An aspartate on a helix of the target, a DUF6894 family protein from Afifella, lay where all three binding loops of a nanobody converged. All structures and outcomes here are a model's predictions, plausible but unverified by measurement.

Target: MPRYFFNVYPDSAELDREGTEIADSYEAQAEAVRMAGEIMRDLGRRFWTGEEWRLDVIDAEGNRIFVVRFSAREVADGEL

Starting nanobody: QVQLVESGGGLVQAGDSLRLSCAASGRLSLLRAMGWFRQAPGKERERVASIIILTGSIDYADSVKGRFTISRDNAKRTLYLQMNTLKPEDTAVYYCAAVYYNGGEYWGQGTQVTVSS

Backbone model:
């Protein structure tokens, strides 16, 4: 099976050097979306401070093939 | 992936304290949670305490609340379990475990804790 690597920013841990065997790139992309959802759930209140999180999917040749960017913030009084 | 090595087990008397350590090495990226589990002879493995890495959110089994404290030293990559007011029923092999966001689940070899009355 192809191997894919998942890197989360801003994460304090190291890059994903071991990777995961996944059948194809569509399944790797779906896994990235699922992981982003779990991260948002775990973060709770920390997540809506406006900081953007990024999850990169890297293939075995080192190419970044998919990116999930996610963020949330409170809307200011009067903001449209 | 992550390698986990427990230490700090031993034989103690009821009412004593022990501190378990779990040294984590290898990959820490995408680590979701770490925790302590225990298994007494003839019983199923049970969760003792766990911590969500990103938030520090902690959960304890009811049987250890108020007596045990889980903590983590990020700089030393070490998970701790402080066990106070130990009872004979706390006798078990204690395991360190880690779970990743991408589904991996990893275990140490365990450390024996024996509490005599």
């Amino acid at each position: 099976m192809p191997r894919y690597f998942f890197n989360v920013y801003p994460d304090s841990a190291e890059l994903d050097r071991e990777g995961t065997e996944i059948a194809d790139s569509y399944e790797a992309q779906a896994e990235a979306v699922r992981m982003a959802g779990e991260i948002m759930r775990d973060l709770g209140r920390r997540f809506w401070t406006g900081e953007e999180w990024r999850l990169d999917v890297i293939d075995a040749e080192g190419n970044r093939i998919f990116v999930v960017r996610f963020s949330a913030r409170e809307v200011a009084d009067g903001e449209l | 992936q992550v390698q986990l090595v427990e230490s700090g087990g031993g034989l103690v008397q009821a009412g004593d304290s022990l501190r378990l350590s779990c040294a984590a090495s290898g990959r820490l990226s995408l680590l979701r949670a770490m925790g302590w589990f225990r298994q007494a002879p003839g019983k199923e493995r049970e969760r003792v305490a766990s911590i969500i890495i990103l938030t520090g959110s902690i959960d304890y089994a009811d049987s250890v609340k108020g007596r045990f404290t889980i903590s983590r030293d990020n700089a030393k990559r070490t998970l701790y379990l402080q066990m106070n007011t130990l009872k004979p029923e706390d006798t078990a092999v204690y395991y360190c475990a880690a779970v990743y966001y991408n589904g991996g689940e990893y275990w140490g070899q365990g450390t024996q804790v024996t509490v005599s009355s």

Numbering is sequential along each chain, and every swap was in the nanobody. Its Arg32, Ile52 and Tyr101 met that aspartate, Asp42.

## Positions 30 and 55

In the mutant with Leu30 to Gly and Thr55 to Ile, the predicted interaction was weakened. No reliable pose emerged. Leu30 in CDR1 had rested on the target's Phe6 and Met35, and Thr55 in CDR2 on its Leu43. Glycine removes a nonpolar contact surface, but neither swap was isolated.

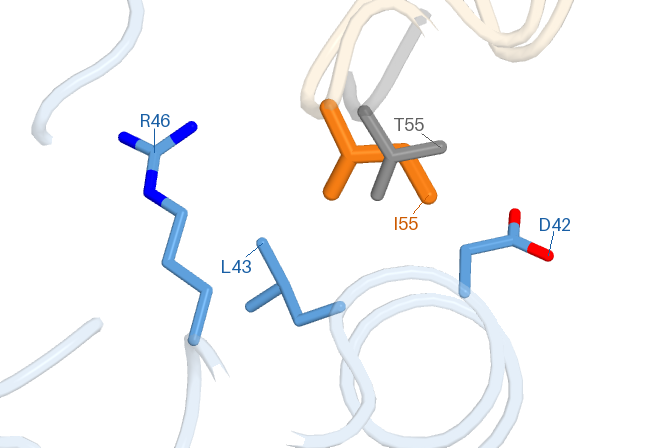
Thr55 to Ile near target Asp42, Leu43 and Arg46, with the old side chain gray, the new orange and target residues blue. Here and below, any dashes link polar atoms that lie close in one sampled model; the description keeps to bonds found in a majority of the models.

## Positions 32 and 52

With Arg32 to Lys and Ile52 to Arg, modelled binding was disfavoured. Lys32 paired with the target's Glu38 instead of Asp42, while Arg52 in CDR2 traded packing on Asp42 for a salt bridge. Two positive charges now neighboured the target's Arg41, perhaps offsetting that gain.

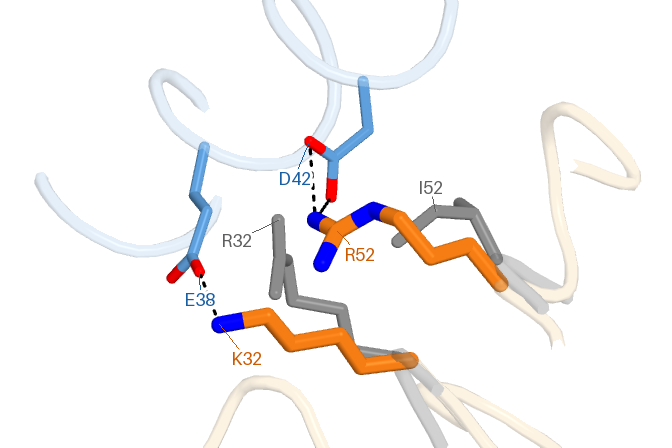
Arg32 to Lys and Ile52 to Arg beside target Glu38 and Asp42.

## Positions 29 and 55

Incorporating Ser29 to Ala and Thr55 to Val raised predicted affinity. Serine had only grazed a target loop, whereas alanine settled against its Asp16. Valine kept the contact with target Leu43, offering a methyl in place of a hydroxyl. Either could have helped, and this mutant became the parent sequence.

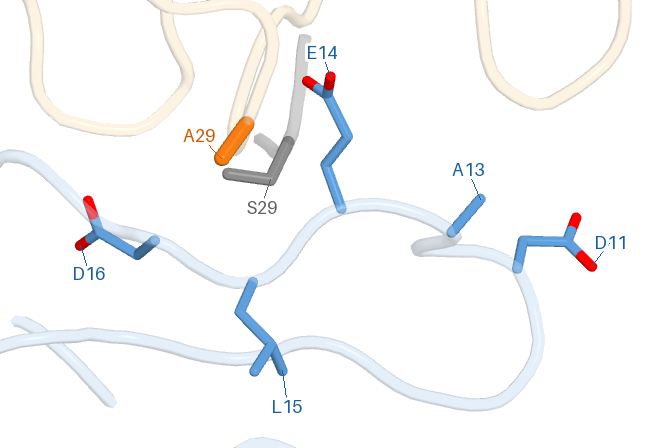
Ser29 to Ala beside target Glu14, Leu15 and Asp16.

## Positions 52 and 101

Ile52 to Val with Tyr101 to Met greatly weakened the computed interaction. The pose became uncertain. Tyr101 in CDR3 had lain across the target's Met35, Glu38, Ile39 and Asp42, hydrogen bonding to the last. Methionine lacks both ring and hydroxyl, though the shorter valine might also have mattered.

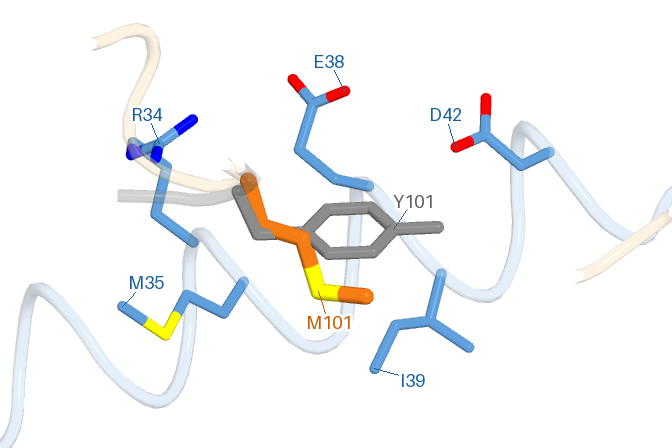
Tyr101 to Met near target Met35, Glu38, Ile39 and Asp42.

## Positions 55 and 101

Under Val55 to Thr and Tyr101 to Phe, predicted binding was strongly disfavoured. The model could not place the nanobody with confidence. Threonine had been tolerated in the starting design, so suspicion fell on phenylalanine, which cannot hydrogen bond to the target's Asp42 through its side chain.

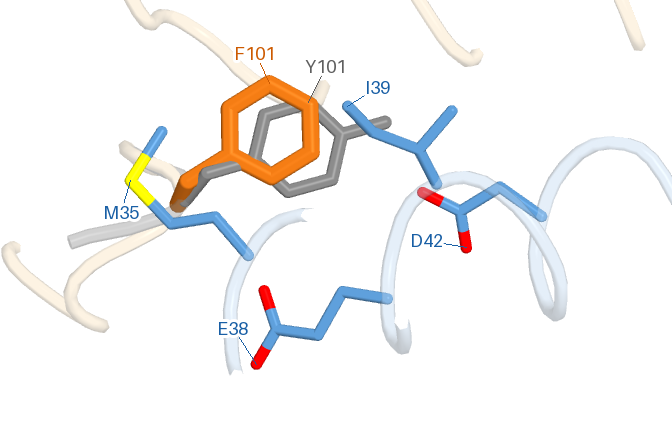
Tyr101 to Phe near target Glu38, Ile39 and Asp42.

## Positions 29 and 54

Introducing Ala29 to Thr and Leu54 to Met left predicted affinity about the same. Threonine extended its contact from target Asp16 to Glu14 and Leu15. Methionine in CDR2 touched the target's Asp11, Ile39, Leu43 and Trp53 as leucine had, but a backbone hydrogen bond to Arg46 disappeared. The parent sequence was kept.

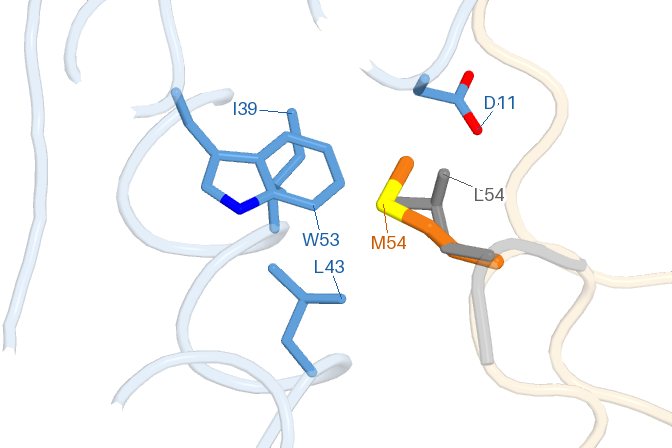
Leu54 to Met among target Asp11, Ile39, Leu43 and Trp53.

## Positions 29 and 101

In the mutant with Ala29 to Lys and Tyr101 to Leu, the modelled interaction was much weaker. No dependable pose was found. Lysine might have complemented the target's acidic loop, but it is far longer than alanine, and leucine offers no hydroxyl to target Asp42.

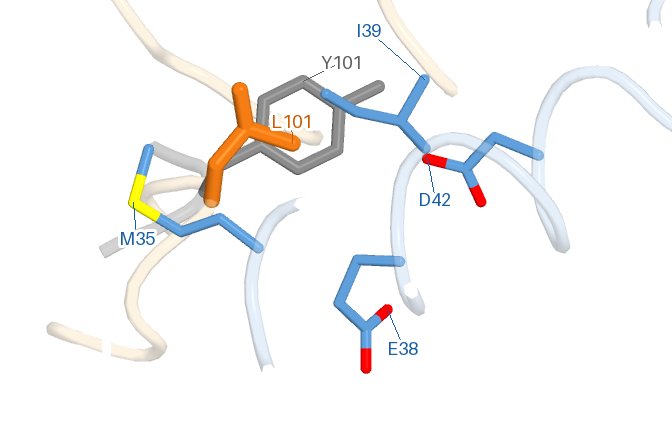
Tyr101 to Leu near target Met35, Glu38, Ile39 and Asp42.

## Positions 29 and 30

With Ala29 to Ser and Leu30 to Met, computed binding was disfavoured. Serine touched target Glu14 as well as Asp16, and methionine reached beyond Phe6 to Val8 and Met35. These wider contacts did not explain the decline.

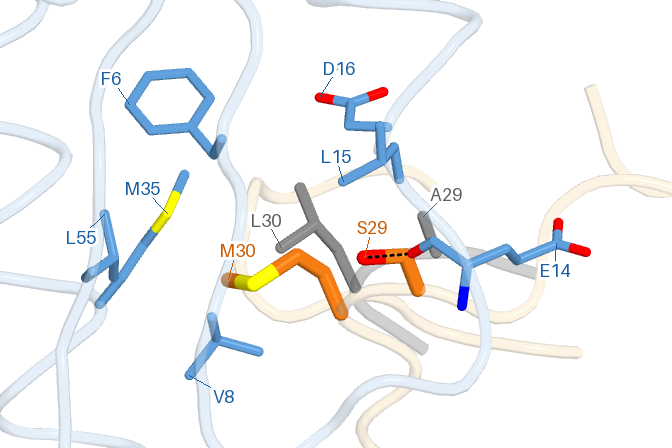
Ala29 to Ser and Leu30 to Met near target Phe6, Val8, Asp16 and Met35.

## Positions 29 and 52

Incorporating Ala29 to Ser and Ile52 to Leu scarcely altered predicted affinity. The new residues still lay against the target's Asp16 and Asp42, respectively. Serine's apparent tolerance here suggested that methionine had caused the previous loss. The parent sequence stood.

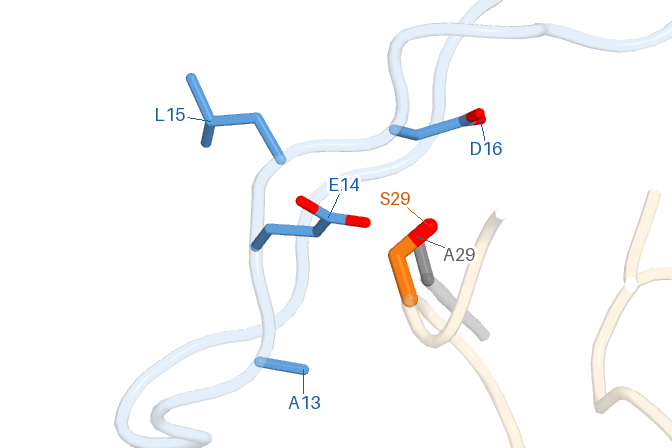
Ala29 to Ser beside target Glu14, Leu15 and Asp16.

## Positions 27 and 30

Arg27 to Gln with Leu30 to Asn strengthened the predicted interaction. In CDR1, a salt bridge to target Asp16 gave way to glutamine's hydrogen bonds with Asp16 and the backbone of Arg17 and Glu18. Asparagine exchanged packing on target Phe6 for a hydrogen bond to its backbone. Amides both donate and accept hydrogen bonds, which may suit exposed backbone. Both swaps were carried forward.

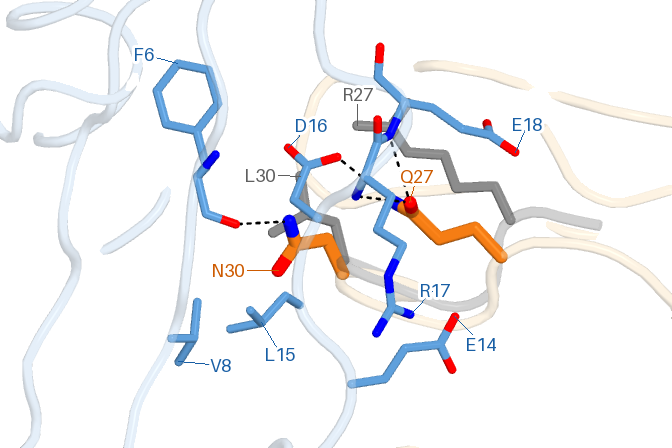
Arg27 to Gln and Leu30 to Asn near target Phe6, Asp16, Arg17 and Glu18.

## Positions 101 and 103

Under Tyr101 to Gln and Gly103 to Asp, modelled binding was heavily disfavoured. The complex lost its well-defined arrangement. Glutamine lacks the flat ring that had covered the target helix. Gly103 had made no steady contact, but aspartate could have restricted CDR3 or been repelled by the acidic surface.

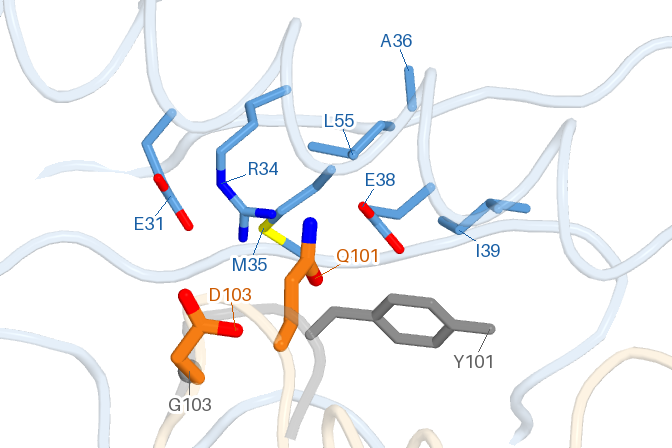
Tyr101 to Gln and Gly103 to Asp, laid onto the earlier pose near target Glu31, Arg34 and Glu38.

## Positions 30 and 99

Introducing Asn30 to Leu and Val99 to Gly boosted predicted affinity. Leucine restored packing on target Phe6 in place of the backbone hydrogen bond, and the nanobody's Arg32 gained packing on target Glu38. Position 99 in CDR3 made no steady contact before or after, so any effect there was probably indirect. This became the parent sequence.

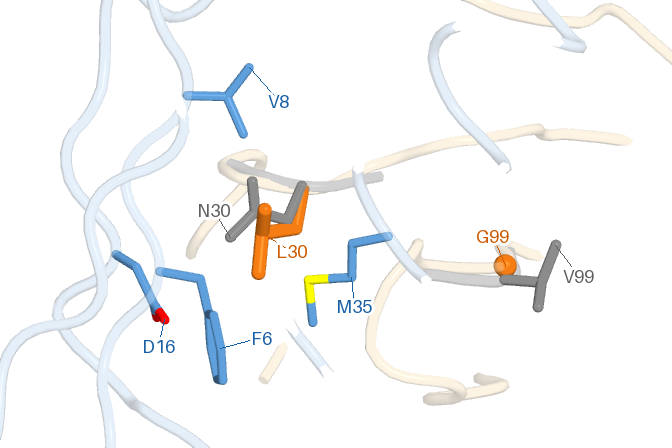
Asn30 to Leu and Val99 to Gly, with target Phe6, Val8, Asp16 and Met35.

## Positions 52 and 101

In the mutant with Ile52 to Phe and Tyr101 to His, the computed interaction was weakened. Phenylalanine hardly reached the target's Asp42, and histidine left it, hydrogen bonding to Glu38 instead. Loosening two contacts on one aspartate was a plausible cause.

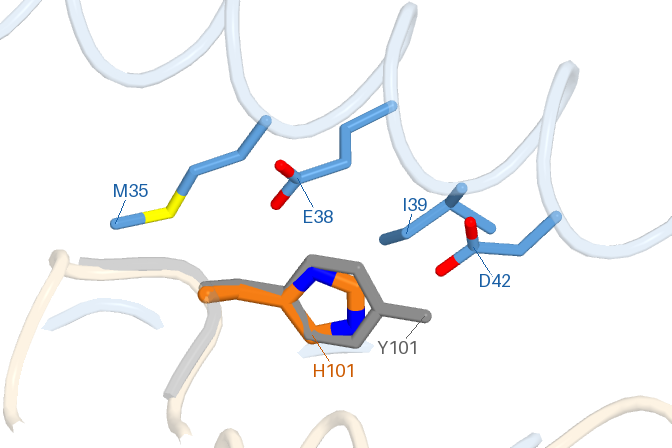
Tyr101 to His near target Glu38, Ile39 and Asp42.

## Positions 32 and 101

With Arg32 to Ser and Tyr101 to Phe, predicted binding was disfavoured. Serine forfeited salt bridges to the target's Glu38 and Asp42. Phenylalanine preserved the ring's packing but not the hydrogen bond to Asp42, apparently leaving that carboxylate short of polar partners.

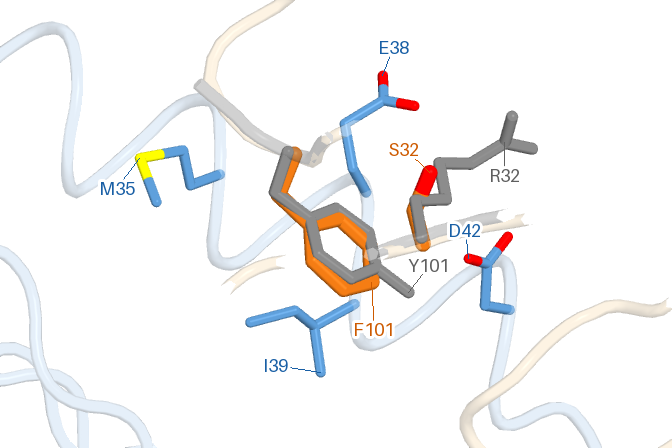
Arg32 to Ser and Tyr101 to Phe near target Glu38, Ile39 and Asp42.

## Positions 29 and 30

Incorporating Ala29 to Arg and Leu30 to Phe sharply reduced predicted affinity. No trustworthy pose remained. Alanine had fitted against target Glu14 and Asp16, and leucine against Phe6, so the larger replacements may have crowded CDR1.

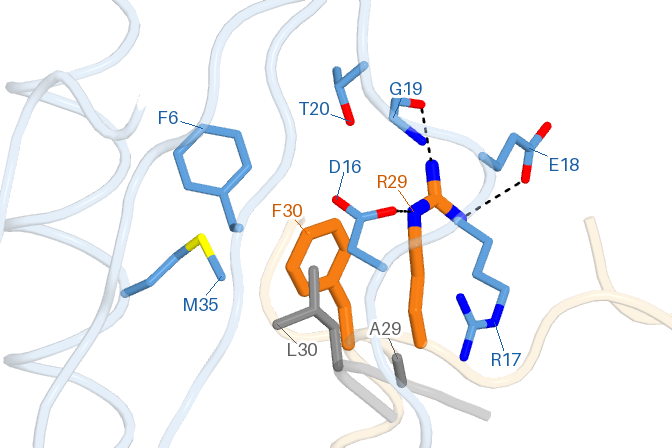
Ala29 to Arg and Leu30 to Phe near target Phe6, Asp16 and Glu18.

## Positions 52 and 101

Ile52 to Lys with Tyr101 to Lys severely weakened the modelled interaction. The binding mode was unresolved. Both original residues had packed on target Asp42, and positive charge was evidently no substitute, perhaps because the nanobody's Arg32 already supplied it.

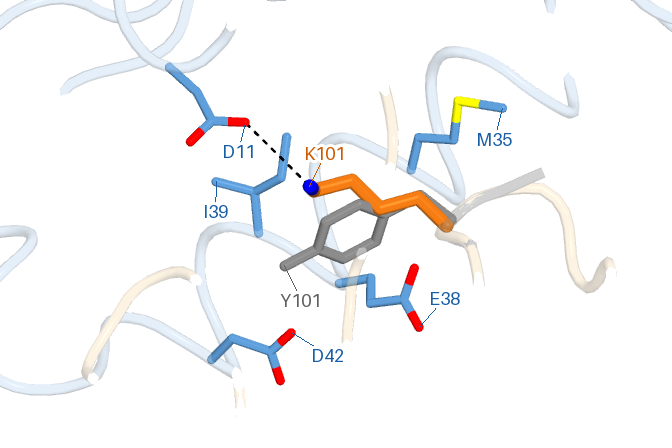
Tyr101 to Lys near target Glu38, Ile39 and Asp42.

## Positions 27 and 101

Under Gln27 to Tyr and Tyr101 to Phe, predicted binding was strongly disfavoured. Tyr27 merely leaned on target Glu18, losing glutamine's hydrogen bonds, while Phe101 again packed without bonding to Asp42. Polar anchors thus disappeared from both ends of the site.

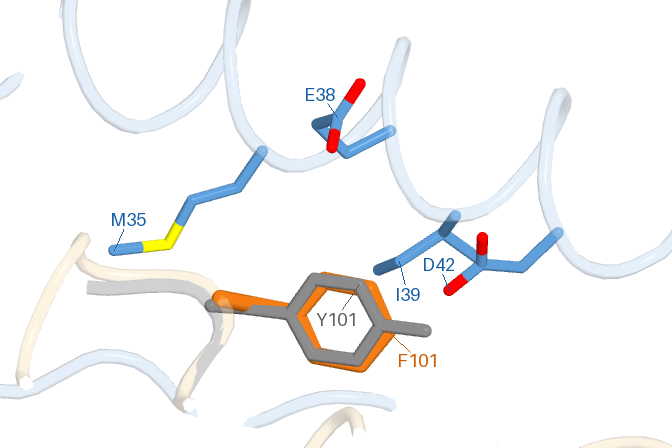
Tyr101 to Phe against target Met35, Glu38, Ile39 and Asp42.

## What the predictions favoured

The best design carried Gln27, Ala29, Val55 and Gly99. It was predicted to bind far better than the start, with a confidently modelled interface.

Final nanobody: QVQLVESGGGLVQAGDSLRLSCAASGQLALLRAMGWFRQAPGKERERVASIIILVGSIDYADSVKGRFTISRDNAKRTLYLQMNTLKPEDTAVYYCAAGYYNGGEYWGQGTQVTVSS

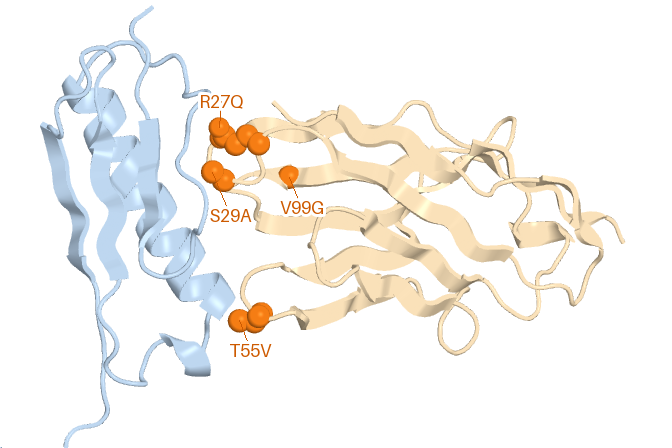
The final complex, with the target pale blue, the nanobody pale orange and changed side chains as orange spheres.

On the target helix, the predictions favoured Tyr101, with its ring on Glu38 and Ile39 and its hydroxyl toward Asp42. Every mutant replacing it fared worse, although each carried a second swap. They also favoured Arg32 bridging both acids, isoleucine or leucine at 52, and aliphatic side chains at 54 and 55 against target Leu43.

Along the target's acidic loop and adjoining strand, they favoured a hydrogen-bonding glutamine at 27, a small residue at 29 and leucine at 30 against Phe6. Glycine at 99 accompanied a gain without steadily touching the target.

The changes to avoid were added positive charge at 29 or 52, aromatic rings at 27, 30 or 52, and loss of the polar partners of target Asp42.